# An antibody Fv against a T9SS type A sorting domain

A lysine on the last strand of the target stood at the centre of the binding site, with hydrophobic side chains nearby. The target was a T9SS type A sorting domain-containing protein from a Bacteroidota bacterium, possibly a single domain of it, and the binder was an antibody Fv.

Target sequence: MVKIYPNPTHQNLTIEGDNLKTIRITDLLGREVFRKELQPKMSRQQIELPVLHSGVYLYTIHTINDTKSGKLLIE

Starting Fv: VH: EVQLVESGGGLVQPGRSLTLSCGASGFTFGRNAMHWVRQAPGKGLEWVSGIDIGDSGTGYADSVKGRFIISRDNAKNSLYLHMRSLTAEDTALYYCAKERYEDDDRRFALAYWGQGTLVTVSS VL: QSVLTQPPSVSAAPGQKVAISCSGSTSILGRNEVSWYQQFPGTAPKLLLYDDSERPSGIPDRFSGSKSGTSATLGITGLQTGDEAVYFCSTFDTSALKYLFGGGTKLTVL

Here is the predicted structure of the unmutated complex.
Amino acid sequence: MVKIYPNPTHQNLTIEGDNLKTIRITDLLGREVFRKELQPKMSRQQIELPVLHSGVYLYTIHTINDTKSGKLLIE
Amino acid sequence: EVQLVESGGGLVQPGRSLTLSCGASGFTFGRNAMHWVRQAPGKGLEWVSGIDIGDSGTGYADSVKGRFIISRDNAKNSLYLHMRSLTAEDTALYYCAKERYEDDDRRFALAYWGQGTLVTVSS
Amino acid sequence: QSVLTQPPSVSAAPGQKVAISCSGSTSILGRNEVSWYQQFPGTAPKLLLYDDSERPSGIPDRFSGSKSGTSATLGITGLQTGDEAVYFCSTFDTSALKYLFGGGTKLTVL
Repeated sequence: MVKIYPNPTHQNLTIEGDNLKTIRITDLLGREVFRKELQPKMSRQQIELPVLHSGVYLYTIHTINDTKSGKLLIE
Repeated sequence: EVQLVESGGGLVQPGRSLTLSCGASGFTFGRNAMHWVRQAPGKGLEWVSGIDIGDSGTGYADSVKGRFIISRDNAKNSLYLHMRSLTAEDTALYYCAKERYEDDDRRFALAYWGQGTLVTVSS
Repeated sequence: QSVLTQPPSVSAAPGQKVAISCSGSTSILGRNEVSWYQQFPGTAPKLLLYDDSERPSGIPDRFSGSKSGTSATLGITGLQTGDEAVYFCSTFDTSALKYLFGGGTKLTVL
């Protein structure tokens, strides 16, 4: 199970899950606005996003076995 | 308790317009993505349109693009579907649906549905 | 034509198990998670599974889901006559920003 929070967020994001490999965030036009390699041995990781315009974004988190996606709201 | 109640359906002639409404309660309406899904008699489900909290967060099925406009009024906890240039292929039961949002987790699933409102387009 | 393909019907006896398939392209099911909906005649669909295999509160564990490559499967064990319904798979196409539904599978419990 993968979780991200807080959602909504301004810049700070915590990712919880097993075997986390990457996170990718795109805007609604499909443009990548953020990508980061994660540390698979850490089940809880904090990241800082760039300053993004307020709105809805899509995230994709890759683990060793899975891909998980959802909406991320920037305020 | 989440509740969604659709209204505004009815019998309408081809080429005419109709506005559907969905009244919502039991959740923070303005912070949730909302959708319209339709089902023609005896047929499957077809996603029609969706709206999120951002001003760029609307989408439409190809079959309705340019003819239908989704909108919301967060002060009234209401979702709308403005349908123009109706054809017989738009005859369906129209459901209002709320996207899943629990424990700060937003996943692509339609967790709550209303009972639907019937639109019949016939001469 | 549905982008997600389901068999039109399946049947099995009470107490048995059944699997309902949902097929799509690599760009759709290989990339995006699947949800499943149950619909009884005359009622609204009900979310049965999301995120490929997660059960909402109140869904018994005899309903299960899996996804491999371009195919997703809804499994139902211990079939009951009350499970007779139409089952839809669904996904959100993140590249087109649209929900997609399969054509539905009618389950008959005989």

Numbering is sequential along each chain. Binder residues are labelled VH or VL, and the others belong to the target. Every structure, and every shift in binding, came from computation and went unchecked by experiment.

In the starting model, that lysine, target Lys71, formed salt bridges with VH Asp52 and VH Glu99. Target Lys68 paired with VL Asp51, and target Glu75 with VH Arg31. Each candidate was built on the running best and compared with it.

## 1. VH Tyr101Arg

VH Tyr101, in CDR-H3, hydrogen-bonded to the backbone of target Asn7. With arginine there, predicted affinity increased, and the candidate became the running best. The arginine only grazed target Pro8, but new packing appeared elsewhere: VH Ile53 against target Val56, VH Asp104 against target Tyr5, and VH Arg106 against target Lys71. The benefit may have been indirect, through a better-seated loop.

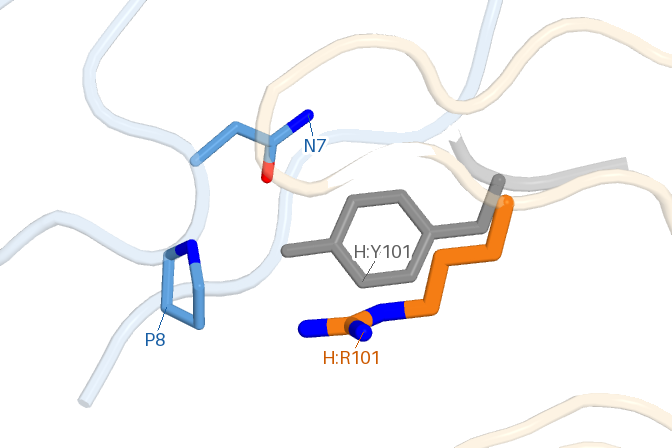
VH Tyr101Arg near target Asn7 and Pro8, with the old side chain in gray, the new one in orange and target residues in blue. Here and below, any dashes link polar atoms that lie close in one sampled model; only those that persist from model to model count as bonds in the text.

## 2. VL Asp52Trp + Leu97Ser

VL Asp52, in CDR-L2, formed a salt bridge with target Lys68 while lying near the like charge of target Asp66. VL Leu97, in CDR-L3, lightly touched target Leu28 and Leu58. The candidate scored far below the running best and could not be placed reliably on the target. Losing the charge pair, adding a bulky ring or removing a hydrophobic contact could each have contributed.

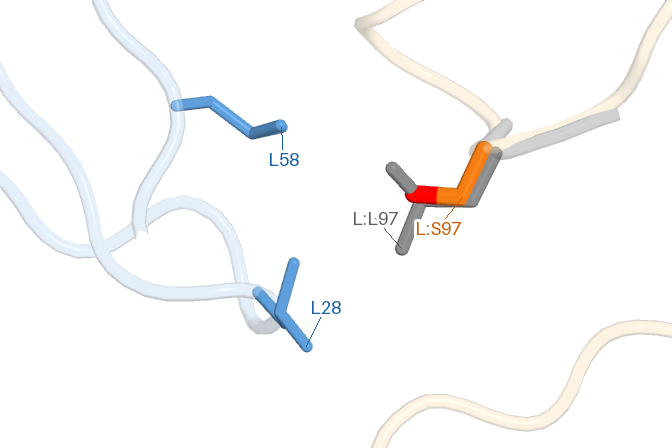
VL Leu97Ser beside target Leu28 and Leu58.

## 3. VL Tyr50Glu

The framework residue VL Tyr50 had no persistent contact with the target. Predicted affinity decreased sharply with glutamate, and no dependable binding mode emerged. The contacts did not explain this, although the ring may have supported neighbouring loops.

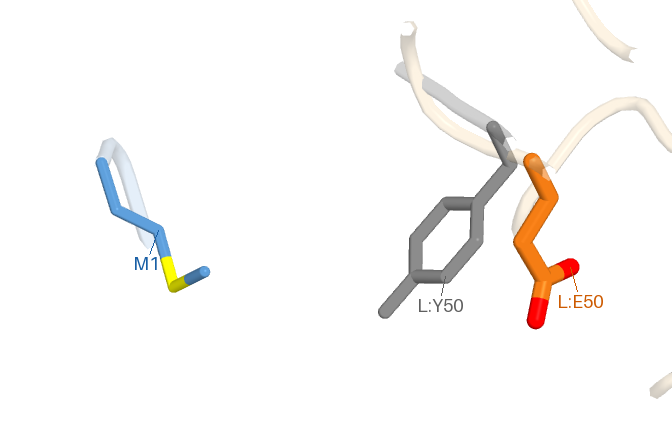
VL Tyr50Glu with target Met1.

## 4. VL Asp51Gln

VL Asp51, in CDR-L2, was paired with target Lys68. The glutamine candidate scored well below the running best, and its placement was uncertain. An amide can hydrogen-bond to lysine but cannot balance its charge, and it also reaches further than aspartate. Either difference could have spoiled the pairing.

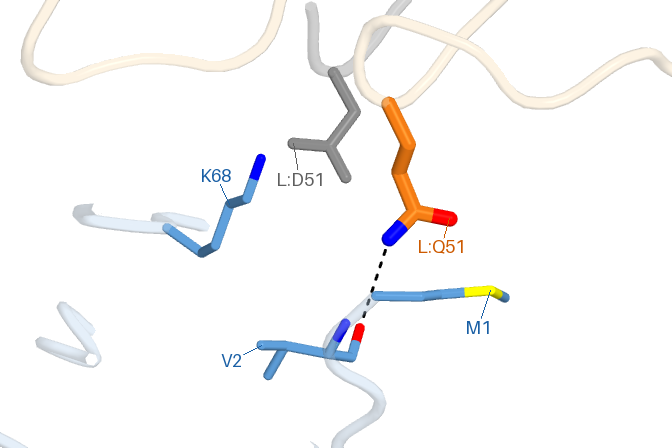
VL Asp51Gln with target Met1, Val2 and Lys68.

## 5. VH Arg107Tyr

From CDR-H3, VH Arg107 hydrogen-bonded to target Tyr59 and to the backbones of target Val2 and Ser69. Tyrosine brought a large decrease in predicted affinity and left the complex without a well-defined arrangement. A guanidinium group can donate to several acceptors at once, which a single hydroxyl on a rigid ring probably could not imitate.

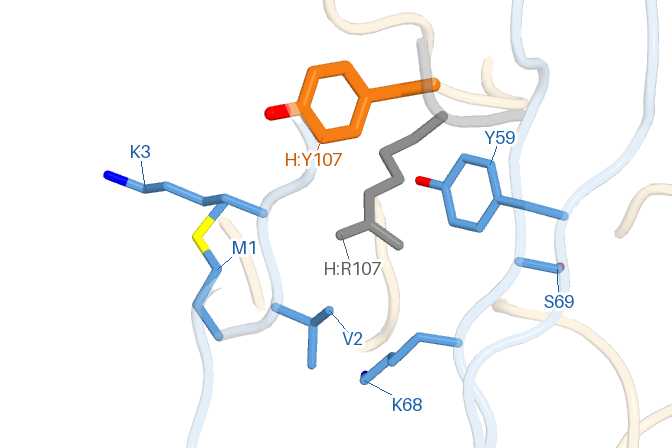
VH Arg107Tyr, overlaid on the earlier pose, with target Met1, Val2, Lys3, Tyr59, Lys68 and Ser69.

## 6. VL Glu33Tyr

VL Glu33, in CDR-L1, lay against target Lys68 and Ser69 and hydrogen-bonded to both the backbone and the side chain of that serine. This candidate scored far below the running best. No trustworthy complex was obtained, perhaps because an aromatic ring was too large to sit so close to the target strand.

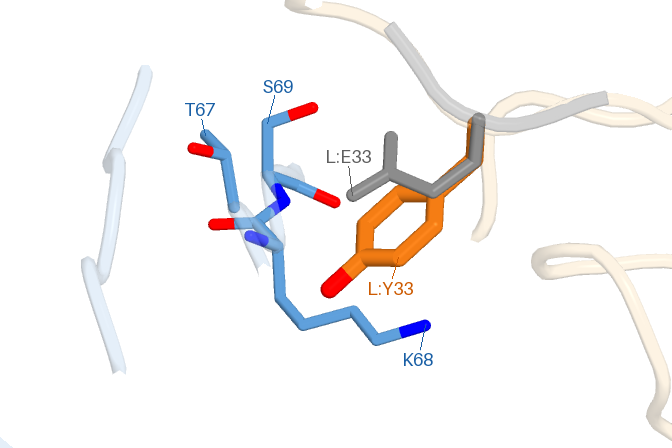
VL Glu33Tyr, overlaid on the earlier pose, with target Thr67, Lys68 and Ser69.

## 7. VH Glu99Asp

VH Glu99, at the base of CDR-H3, supplied one of the salt bridges to target Lys71. Shortening it decreased predicted affinity greatly, and the Fv could no longer be positioned with confidence. Since the charge was unchanged, reach was the likely problem: one methylene fewer may have left the carboxylate short of the lysine.

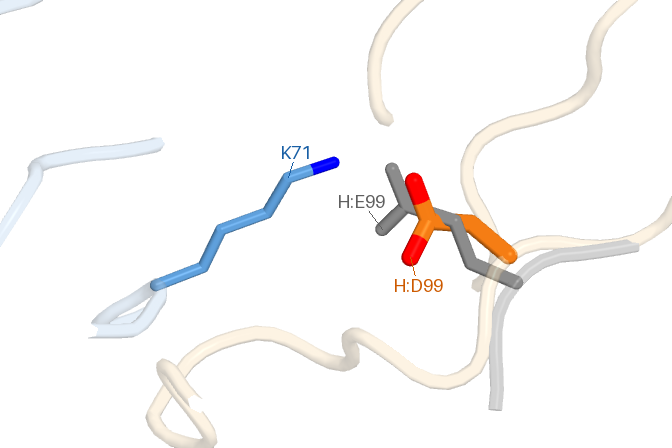
VH Glu99Asp, overlaid on the earlier pose, with target Lys71.

## 8. VH Asp103Val

VH Asp103, in CDR-H3, made only slight contact with target Asn7. The valine candidate scored far below the running best, with no reliable binding mode. So small a contact hardly accounted for the loss; a β-branched, nonpolar residue may have disfavoured the loop's bound shape.

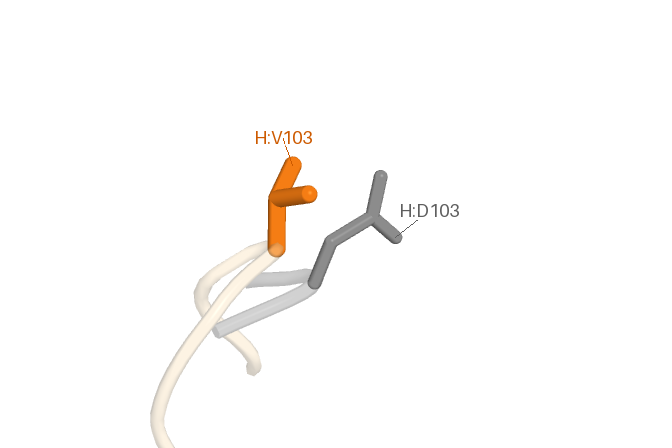
VH Asp103Val, with no target residue close enough to be drawn.

## 9. VH Arg31Lys + Glu99Tyr

VH Arg31, in CDR-H1, formed a salt bridge with target Glu75, as VH Glu99 did with target Lys71. Predicted affinity decreased steeply, and the docking was unresolved. Lysine kept the first charge, whereas tyrosine removed the second. Given candidate 7, the loss of glutamate was a plausible cause, though the two changes could not be separated.

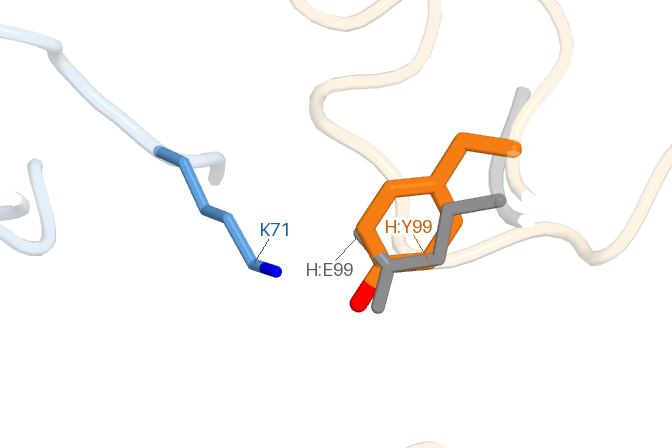
VH Glu99Tyr, overlaid on the earlier pose, with target Lys71.

## 10. VL Glu33Gln

This change replaced the carboxylate that contacted target Lys68 and Ser69 with an amide of similar size. The candidate scored above the running best and took its place. Glutamine still rested against Lys68 and hydrogen-bonded to the backbones of target Thr67 and Ser69. Elsewhere, VH Asp105 gained a hydrogen bond to the backbone of target Ile4, VH Arg107 packed against Lys68, and VH Asp104 left target Pro6. A neutral group of modest size probably suited the strand's backbone carbonyls better than a negative charge did.

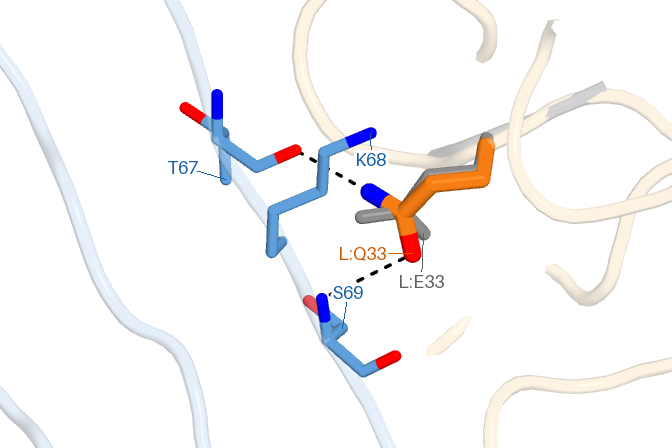
VL Glu33Gln with target Thr67, Lys68 and Ser69.

## 11. VL Arg31Ile

VL Arg31, in CDR-L1, brushed target Thr67 and Ser69. Isoleucine caused a large decrease in predicted affinity. It made a backbone hydrogen bond with Ser69, but VH Asp104 lost its packing against target Asn7, and VH Asp105 its bond to target Ile4. A branched hydrocarbon may have fitted poorly beside these polar residues, with effects that spread to CDR-H3.

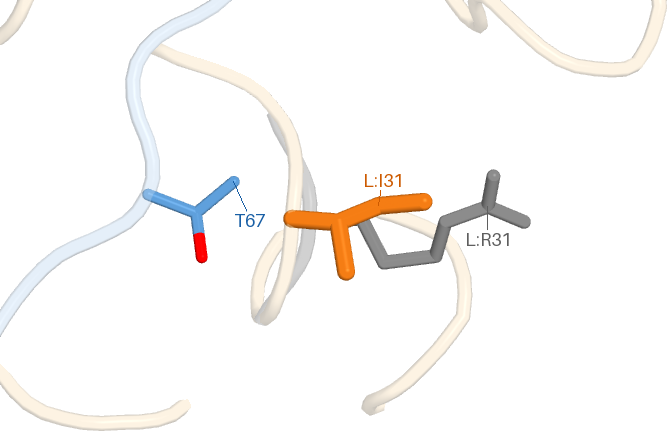
VL Arg31Ile beside target Thr67.

## 12. VH Arg106Tyr + Phe108Val

In CDR-H3, VH Arg106 packed against target Asn7 and Lys71 and hydrogen-bonded to the backbone of each. VH Phe108 covered target Leu58, Ser69, Gly70 and Lys71. Predicted affinity increased greatly, and this candidate became the running best.

The Fv shifted on the target. VH Tyr106 lay against target Asn7, Lys71 and Leu73, while VH Val108 touched only Lys71. Both VH Asp105 and Tyr106 formed main-chain hydrogen bonds with Asn7. VH Arg101 now reached Leu73 and made a salt bridge with target Glu75, and VH Asp104 gave up contacts with target Tyr5 and Asn7. The ring plausibly suited the leucine and the lysine's aliphatic stem, and the smaller valine may have allowed the shift, but neither change was tested alone.

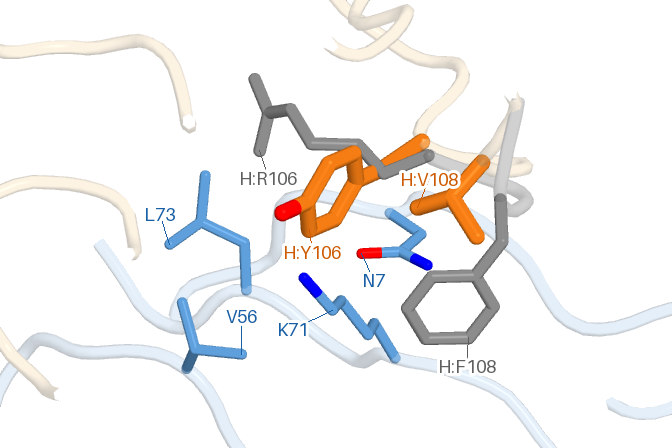
VH Arg106Tyr + Phe108Val, with the old binder overlaid on the new pose, beside target Asn7, Val56, Lys71 and Leu73.

## 13. VL Asp51Glu

VL Asp51 still formed its salt bridge with target Lys68. Lengthened to glutamate, it scored below the running best. The bridge survived, VH Tyr106 gained a backbone hydrogen bond with target Asn7, and VL Gln33 lost its bond to target Ser69. Together with candidate 4, this suggested that both the charge and the short reach of aspartate mattered.

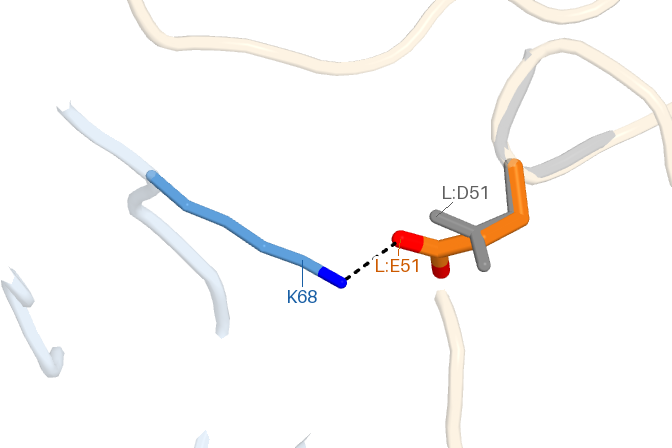
VL Asp51Glu with target Lys68.

## 14. VH Asp104His

VH Asp104, in CDR-H3, by now only skimmed target Asn7 and Pro8. Predicted affinity was essentially unchanged with histidine, and the running best was kept. Histidine made the same faint contacts, consistent with a peripheral position that contributed little in this pose.

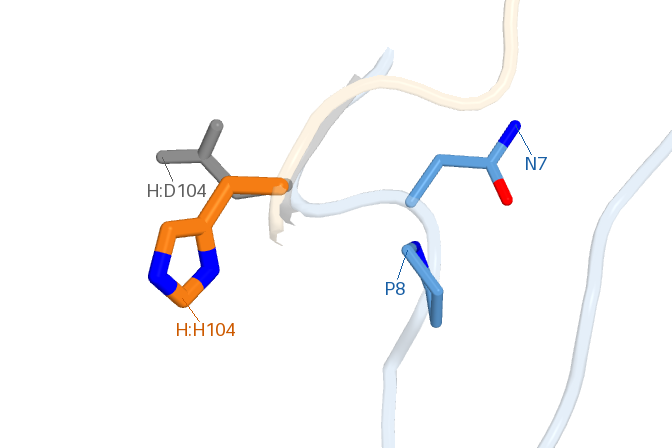
VH Asp104His near target Asn7 and Pro8.

## 15. VH Asp52Asn

VH Asp52, in CDR-H2, provided the other salt bridge to target Lys71. The asparagine candidate scored far below the running best. It kept a hydrogen bond to the lysine, and VH Tyr106 gained a backbone bond with target Asn7. Because asparagine nearly matches aspartate in shape, the missing charge was the most likely cause.

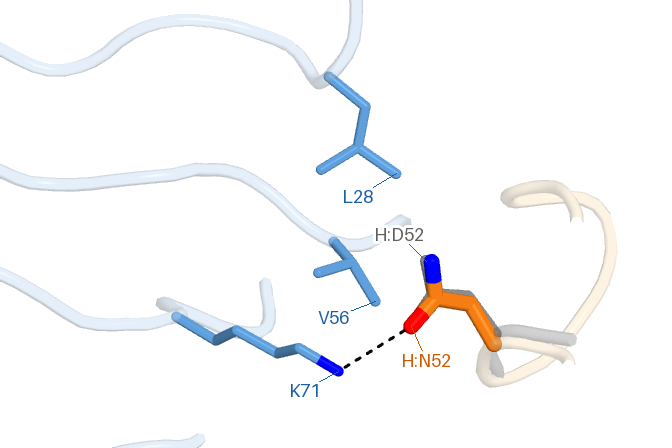
VH Asp52Asn with target Leu28, Val56 and Lys71.

## 16. VL Gln33Ser

VL Gln33 rested against target Lys68 and hydrogen-bonded to the backbone of target Ser69. The serine candidate scored about level with the running best and did not replace it. Serine lost the hydrogen bond and only grazed Lys68. The earlier gain from glutamine therefore probably owed more to removing the charge without adding bulk than to any particular bond.

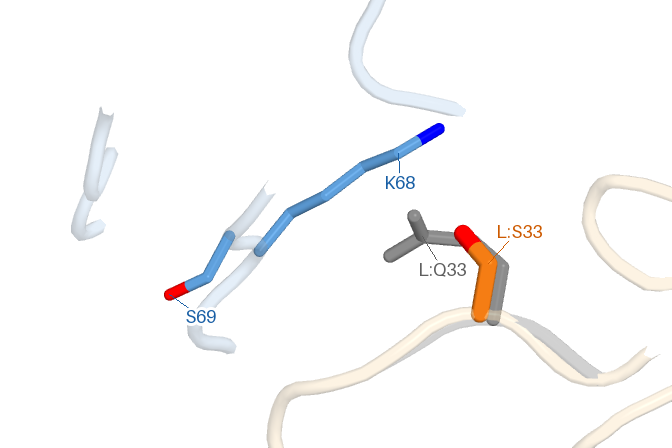
VL Gln33Ser with target Lys68 and Ser69.

## The best design and what the predictions favor

Candidate 12 was the best overall, carrying VH Tyr101Arg + Arg106Tyr + Phe108Val and VL Glu33Gln. Its predicted affinity was far above that of the starting Fv, and its interface was modelled with confidence.

Final Fv: VH: EVQLVESGGGLVQPGRSLTLSCGASGFTFGRNAMHWVRQAPGKGLEWVSGIDIGDSGTGYADSVKGRFIISRDNAKNSLYLHMRSLTAEDTALYYCAKERREDDDYRVALAYWGQGTLVTVSS VL: QSVLTQPPSVSAAPGQKVAISCSGSTSILGRNQVSWYQQFPGTAPKLLLYDDSERPSGIPDRFSGSKSGTSATLGITGLQTGDEAVYFCSTFDTSALKYLFGGGTKLTVL

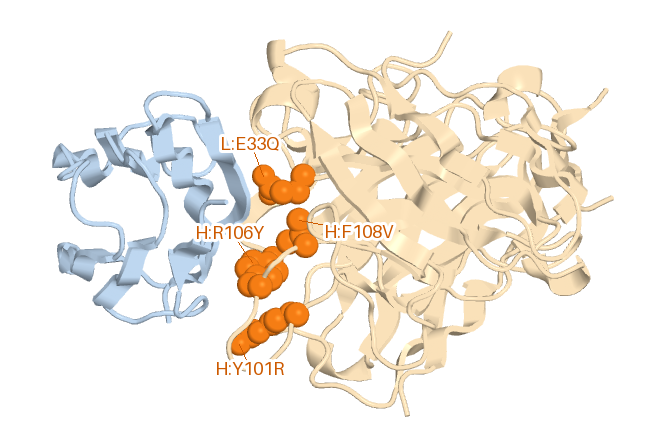
The final complex, with the target in pale blue, the binder in pale orange and side chains differing from the start as orange spheres.

The predictions favored acids of the right length opposite the target's lysines: aspartate at VH 52 and glutamate at VH 99 for Lys71, and aspartate at VL 51 for Lys68. Target Glu75 was met by arginines at VH 31 and 101. Around these charge pairs, the best model placed VH Ile53 on target Val56 and Leu73, VL Phe92 on target Lys71, and VL Leu97 on target Leu28 and Leu58. Tyrosine at VH 106 and valine at VH 108 were favored as a pair, with the CDR-H3 backbone bonded to target Asn7.

Along target Thr67 to Ser69, the predictions favored a neutral, polar residue of modest size at VL 33, and arginine at VL 31, which in the final model hydrogen-bonded to target Thr60 and Ser69. VH 104 tolerated histidine. The changes to avoid were neutralising or resizing the three acids, placing a ring at VL 33 or VH 107, and assuming that residues with little target contact, such as VL Tyr50 and VH Asp103, were free to vary.